# Fitting a minibinder to the strands and loops of a lipocalin

The surface covered by the binder was a stretch of β-strands and neighbouring loops on a lipocalin family protein from an unclassified Mangrovimonas. Aliphatic and aromatic side chains made up much of it, interspersed with polar and acidic ones. All structures and binding outcomes here were computed, and none was measured experimentally.

Target sequence: MIKQNYLFWFLMLFILFSCSSNVEQGSSQNQNRALWGVWGHVALSIEGGDPITLYCPLILSVGATDFQEMRYYNDACESLDRTIGTYVFENSLITFQETDGPSYTSTVISLTDNEMVTQNIDSYSDEVMEHTWEKLDDI

Starting binder, 64 residues: MEKITLSAFSNGTVEKEVDGNVSTLYFTPKDEDDNKRKIFVLQVTKGSDGSIDLTMDIYEDEDD

Predicted starting complex, target first:
């Protein structure tokens, strides 16, 4: 009945709740150092629609083998969900593995020193999500 | 110490200060008519082994 609640949940879950992965085991170091950094979320496009922005900061930190995601929420952006884990990046595919948690994938559509565009398919709705990121800090 | 302005916060500004292996990011919301606003501070500490330590704090900045 309440479609607005699904949209709200949908927006909160974008980055890391994609479908199951093609995990590439054996890659010890991630191949593209441009991926390393602290990324801030800039925009989301759903099924090729108009870009929208999140109200609260969303930060993705990518190191040599690990990642952290910091998702702020509520009206004052005072609540924080922090996710940590490892990842593998190969063939333009990022496979995230949460510590004691699920594994999921995103595709890197474009990557420069300062901007990244990623794409995932939401496992719940099967919608294509496209995220634009700005690099806030190098590692 | 030089501040760098970034765009990855559509509801405000992001400024970065770098001091050695520590970067401090300030997220300042763009609204507010009253004298209260909250500034989100992300501190990035980078180890010599390539490790990252992220800490976040929230300040309430009371300007006249």
């Amino acid at each position: 009945m309440i479609k607005q609640n699904y949209l709200f949940w949908f927006l909160m879950l974008f980055i890391l709740f994609s479908c199951s992965s093609n995990v590439e085991q054996g890659s010890s170091q991630n191949q593209n150092r441009a991926l390393w950094g602290v990324w801030g979320h800039v925009a989301l496009s759903i099924e090729g629609g108009d870009p929208i922005t999140l109200y609260c900061p969303l930060i993705l930190s990518v190191g040599a083998t690990d990642f952290q995601e910091m998702r702020y929420y509520n009206d004052a952006c005072e609540s924080l969900d922090r996710t940590i884990g490892t990842y593998v990046f190969e063939n333009s595919l990022i496979t995230f593995q949460e510590t004691d948690g699920p594994s999921y994938t995103s595709t890197v559509i474009s990557l420069t020193d300062n901007e990244m565009v990623t794409q995932n398919i939401d496992s719940y709705s099967d919608e294509v999500m496209e995220h634009t990121w700005e690099k806030l800090d190098d590692i | 110490m030089e501040k760098i302005t970034l765009s990855a916060f559509s509801n405000g500004t992001v400024e970065k200060e770098v001091d050695g292996n520590v970067s401090t990011l300030y997220f300042t919301p763009k609204d507010e008519d009253d004298n209260k606003r909250k500034i989100f501070v992300l501190q990035v500490t980078k180890g010599s082994d390539g490790s990252i330590d992220l800490t976040m704090d929230i300040y309430e900045d009371e300007d006249d």

The binder's strands lay against target Val38, Ile59, Met70, Tyr72 and Leu136, while a loop near its N-terminus reached target Glu134 and Tyr55. Each mutant was made from the baseline, the best design up to that point, and compared with it. All mutations were in the binder.

## Asp64→Asn

Asp64→Asn was predicted to be tolerated, and the baseline stayed. Neither side chain had a persistent contact with the target, so the lost charge probably mattered little.

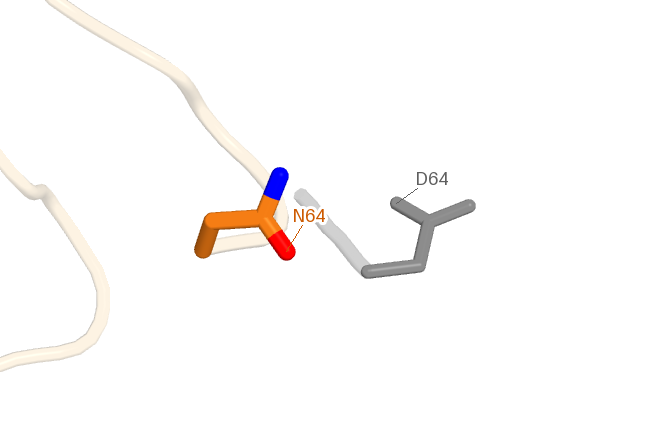
Asp64→Asn, with the old binder laid onto the new pose, the old side chain gray and the new one orange; target residues, blue in close-ups, are too distant to appear. These views use one predicted model apiece and draw its polar contacts as dashes; a bond that most other predictions lack is treated as absent in the text.

## Asn11→Tyr and Glu62→Asp

Asn11→Tyr with Glu62→Asp left predicted binding about the same and was not kept. The asparagine had hydrogen-bonded to the backbone of target Tyr55, whereas the tyrosine rested on target Pro57 and Cys77. Binder Arg37 took over the bond to Tyr55, but binder Lys38 lost its salt bridge to target Glu78, suggesting an even trade. Position 62 stayed clear of the interface.

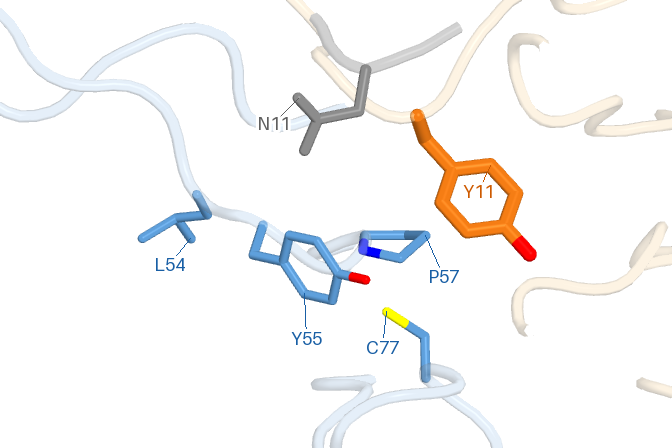
Asn11→Tyr beside target Tyr55, Pro57 and Cys77.

## Leu6→Tyr and Leu25→Phe

The mutant carrying Leu6→Tyr and Leu25→Phe was a better predicted binder and became the baseline. Leu6 had touched target Glu134 and Leu136. The tyrosine kept Leu136, spread across target Gly40, His41 and Val42, and hydrogen-bonded to the His41 backbone. Phe25 likewise kept Leu136 and added target Asp137. Flat rings suit the exposed face of a strand, especially over a glycine, though either mutation could have supplied the gain.

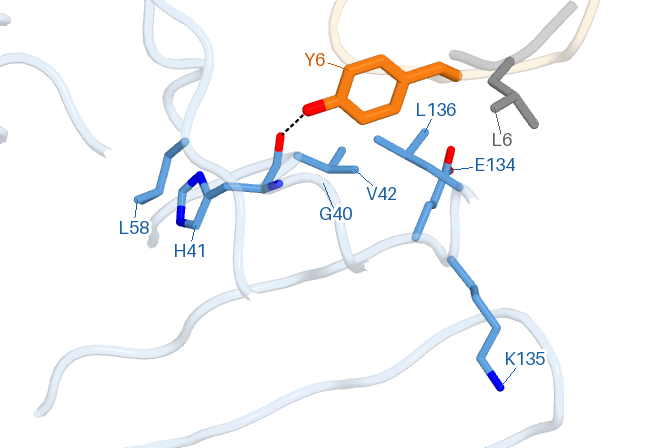
Leu6→Tyr with target Gly40, His41, Val42 and Leu136.

## Ala8→Leu, Phe40→Met and Met56→Phe

Together, Ala8→Leu, Phe40→Met and Met56→Phe were predicted to impair binding and were discarded. Leu8 gained target Gly40 and Leu136, but the binder shifted and its Tyr6 left Gly40 and His41. Met40 lost the phenylalanine's contact with target Pro57, while Phe56 gave up target Pro57, Ile59 and Met70. The pattern suggested disturbed hydrophobic packing, with no single cause identifiable.

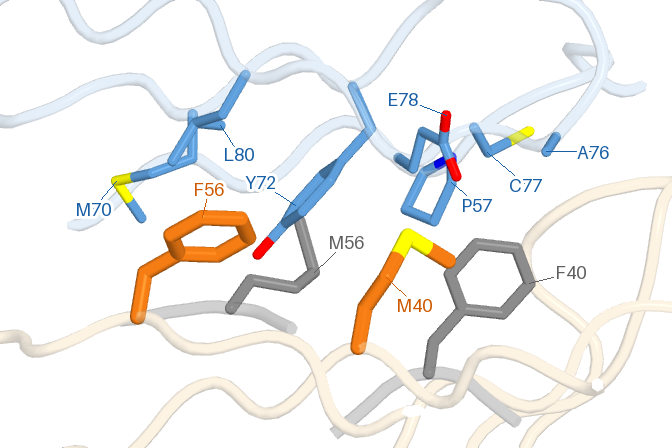
Met56→Phe and Phe40→Met among target Pro57, Met70, Tyr72, Cys77 and Leu80.

## Tyr6→His, Ile52→Val and Ile58→Gln

Combining Tyr6→His, Ile52→Val and Ile58→Gln was expected neither to help nor to hurt, so the baseline stood. His6 held none of the tyrosine's contacts, and Val52 behaved like the isoleucine. Gln58 exchanged packing against target Tyr72 and Cys77 for a hydrogen bond to the Cys77 backbone. Binder Phe9 and Phe27 gained target Pro57, which may have compensated.

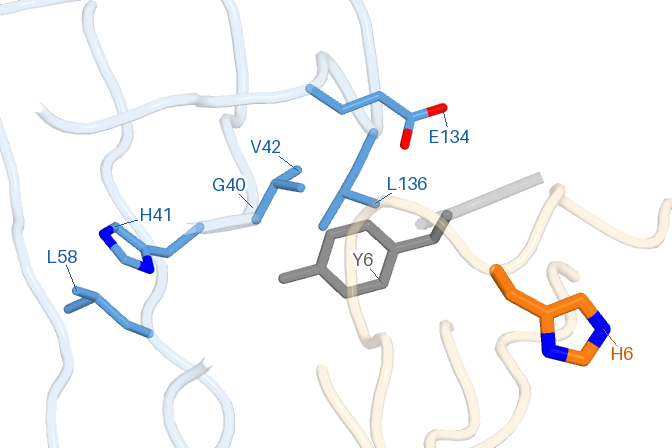
Tyr6→His near target Gly40, His41, Val42 and Leu136.

## Ser23→Thr, Asp34→Ser and Ile58→Met

Ser23→Thr, Asp34→Ser and Ile58→Met were predicted to improve binding and were all carried forward. The contacts did not explain why. Thr23 lost the serine's hydrogen bond to target Asp137, position 34 remained out of contact, and Met58 only grazed target Tyr72 and Cys77, where the isoleucine had sat more snugly.

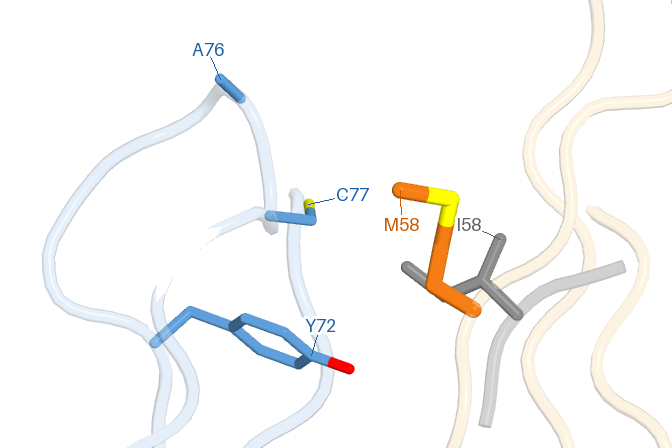
Ile58→Met beside target Tyr72, Ala76 and Cys77.

## Pro29→Lys

On its own, Pro29→Lys was predicted to be advantageous, giving a new baseline. The proline, in the binder's second strand, had made no lasting target contact. The lysine lay against target Tyr55 and hydrogen-bonded to its backbone, while binder Phe9 and Phe27 settled onto target Pro57. A long aliphatic stem with a donor at its tip plausibly suited this loop, and removing a proline may also have eased the strand.

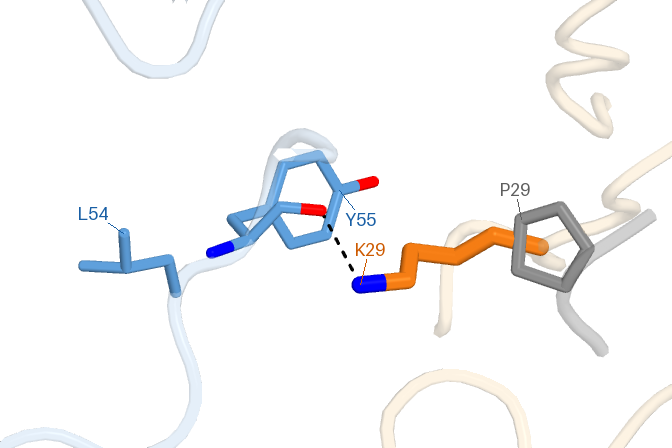
Pro29→Lys next to target Leu54 and Tyr55.

## Thr5→Tyr

Predicted binding was essentially unchanged by Thr5→Tyr, which was not retained. The ring leaned on target Glu134, which the threonine had only brushed, but covering a flexible, charged side chain apparently offered little.

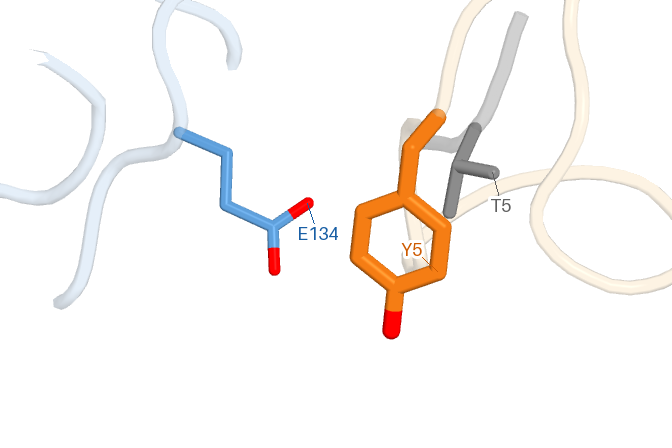
Thr5→Tyr beside target Glu134.

## Tyr6→Asp and Leu54→Gln

With Tyr6→Asp and Leu54→Gln, the design was expected to be a weaker binder, and the baseline held. Asp6 lost all the tyrosine's contacts, and binder Ser7 lost its backbone hydrogen bond to target Glu134. Gln54 kept the leucine's packing against target Gln68 and Met70 and added hydrogen bonds to target Ser61, Gln68 and Arg82. Histidine had shed the same contacts at position 6 without a net penalty, so the aspartate's charge near Glu134 may have mattered.

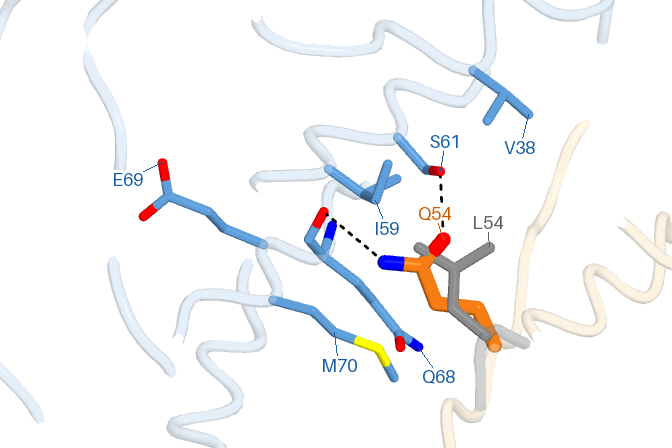
Leu54→Gln with target Ser61, Gln68 and Met70.

## Phe40→Tyr and Met56→Glu

Phe40→Tyr plus Met56→Glu gave a much poorer predicted binder and was dropped. Tyr40 preserved the phenylalanine's contacts and added a hydrogen bond to the backbone of target Cys77. Glu56 retained target Met70 and Leu80 but lost Pro57, Ile59 and Tyr72. A carboxylate in this hydrophobic patch would be costly to desolvate, making it the likelier cause.

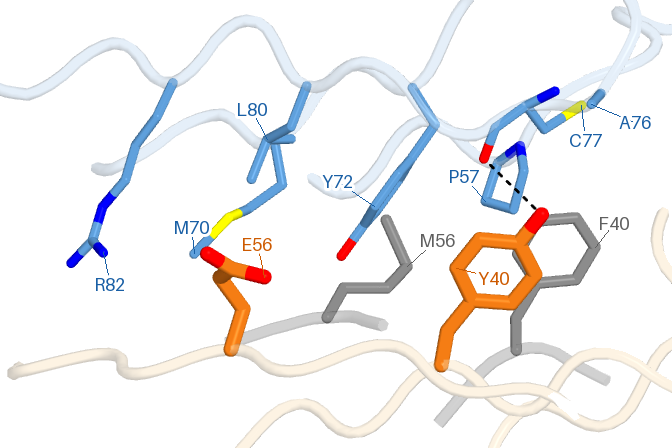
Met56→Glu and Phe40→Tyr among target Pro57, Met70, Tyr72, Cys77 and Leu80.

## Phe27→Leu, Asp31→Phe and Met56→Trp

The combination of Phe27→Leu, Asp31→Phe and Met56→Trp was predicted to be severely damaging and was set aside. Phe27 had spanned target Pro57, Ile59 and Leu136, whereas the leucine scarcely reached Ile59. Phe31 replaced a hydrogen bond to target Tyr55 with packing on that side of the site. Trp56 gained target Arg82 but left Pro57, Ile59 and Tyr72, so thinner coverage of Pro57 and Ile59 may have contributed.

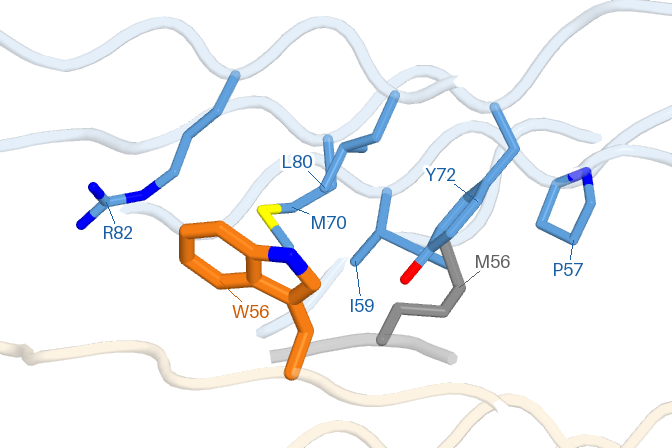
Met56→Trp with target Pro57, Ile59, Met70, Tyr72, Leu80 and Arg82.

## Ser7→Trp, Ala8→Tyr and Met56→Phe

Ser7→Trp, Ala8→Tyr and Met56→Phe were expected to hurt considerably, and none was kept. Ser7 had hydrogen-bonded to target Glu134 through both backbone and side chain; the tryptophan lay against target Thr53 instead. Tyr8 gained little, and binder Tyr6 came away from target Gly40 and His41. Phe56 retained all the methionine's partners this time, which pointed toward crowding in the binder's loop.

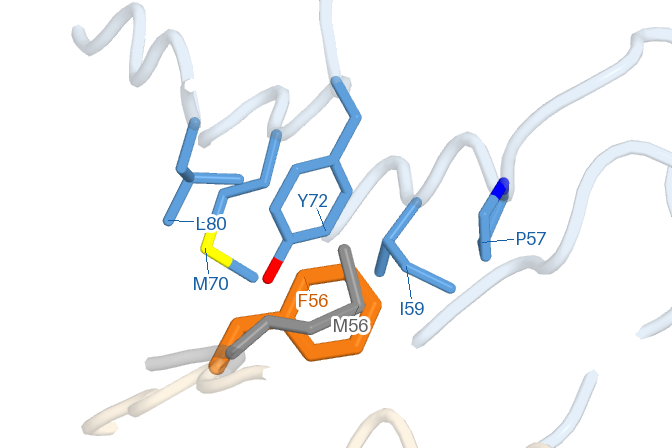
Met56→Phe among target Pro57, Ile59, Met70, Tyr72 and Leu80.

## Thr55→Ile, Met56→Trp and Met58→Ile

A far weaker binder was expected from Thr55→Ile, Met56→Trp and Met58→Ile, leaving the baseline in place. Position 55 lost a marginal contact with target Met70, and position 58 moved from target Cys77 to Glu78. Trp56 again missed target Pro57 and Ile59, suggesting that the rigid indole fitted less well than flexible methionine.

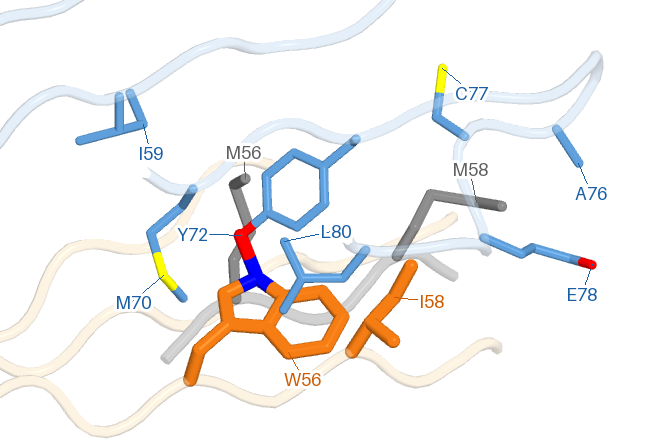
Met56→Trp and Met58→Ile near target Ile59, Met70, Tyr72, Cys77 and Glu78.

## Ile52→Met and Asp57→Pro

Ile52→Met with Asp57→Pro was predicted to impair binding greatly and was rejected. Ile52 had contacted target Gln68 and Ile139, and Asp57 had skimmed target Tyr72. The mutant could not be placed reliably, so no new contacts could be read. Proline lacks an amide hydrogen and may have disrupted the binder's fourth strand.

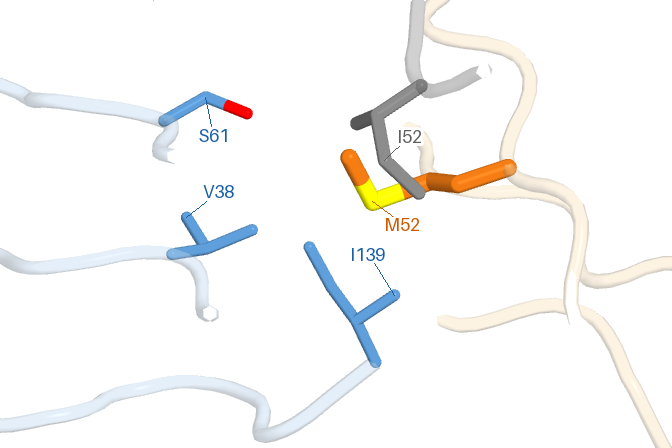
Ile52→Met near target Val38, Ser61 and Ile139.

## Lys46→Asn and Leu54→Gln

Pairing Lys46→Asn with Leu54→Gln produced a better predicted binder, which became the baseline. Asn46 surrendered the lysine's salt bridge to target Asp137 and rested against target Ile139. Gln54 again added hydrogen bonds to target Ser61, Gln68 and Arg82, and binder Gly50 paired with the backbone of target Ala64. An amide seemed to suit this polar edge, although neither mutation was tested alone. The result also made Asp6 the likelier cause of the earlier loss alongside Gln54.

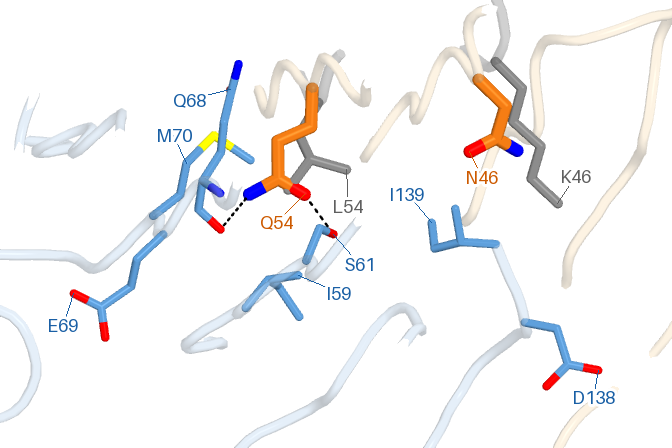
Leu54→Gln and Lys46→Asn with target Ser61, Gln68, Met70, Asp138 and Ile139.

## Phe40→Val and Glu60→Ala

Phe40→Val and Glu60→Ala were predicted to be highly damaging, and the baseline remained. The mutant's placement was too uncertain to assign contacts. Glu60 had been outside the interface, whereas Phe40 had bridged target Pro57, Tyr72 and Cys77, a span probably beyond valine's reach.

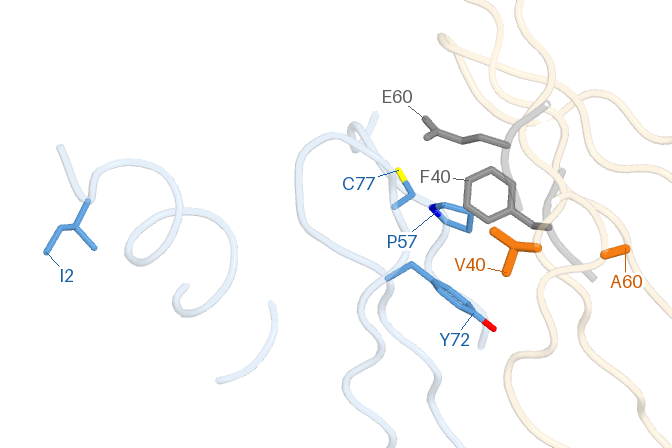
Phe40→Val near target Pro57, Tyr72 and Cys77.

## What the target wants

The best design carried Leu6→Tyr, Ser23→Thr, Leu25→Phe, Pro29→Lys, Asp34→Ser, Lys46→Asn, Leu54→Gln and Ile58→Met. It was a far better predicted binder than the start, with a confidently modelled interface.

Final binder: MEKITYSAFSNGTVEKEVDGNVTTFYFTKKDEDSNKRKIFVLQVTNGSDGSIDQTMDMYEDEDD

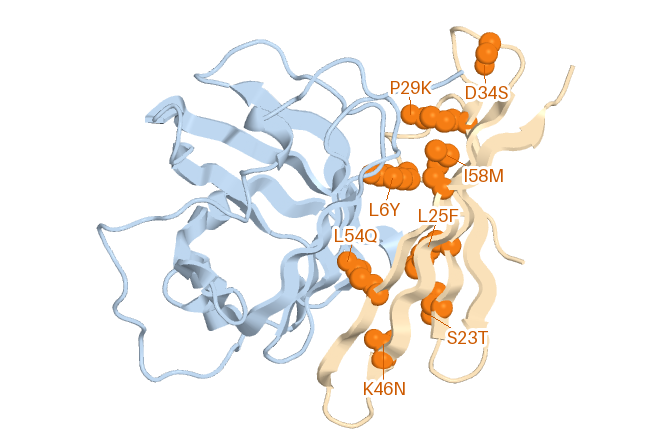
The final complex, with the target pale blue, the binder pale orange and side chains differing from the start as orange spheres.

The predictions favored a hydrophobic centre, with binder Phe40 and Met56 covering target Pro57, Ile59, Met70, Tyr72, Cys77 and Leu80. Every mutant altering either position fared worse, though always with other mutations present. Around target Leu136 they favored aromatic rings at binder positions 6, 25 and 27, although a mutant with His6 was tolerated.

At the edges they favored hydrogen-bonding side chains on the binder: a small Ser7 for target Glu134, Lys29 for the backbone of target Tyr55, and Gln54 for target Ser61 and Gln68. The changes to avoid, as inferred from combined mutations, were acidic residues at binder positions 6 and 56, bulk at 7 and 8, tryptophan at 56, smaller side chains at 27 and 40, and proline at 57 in the fourth strand.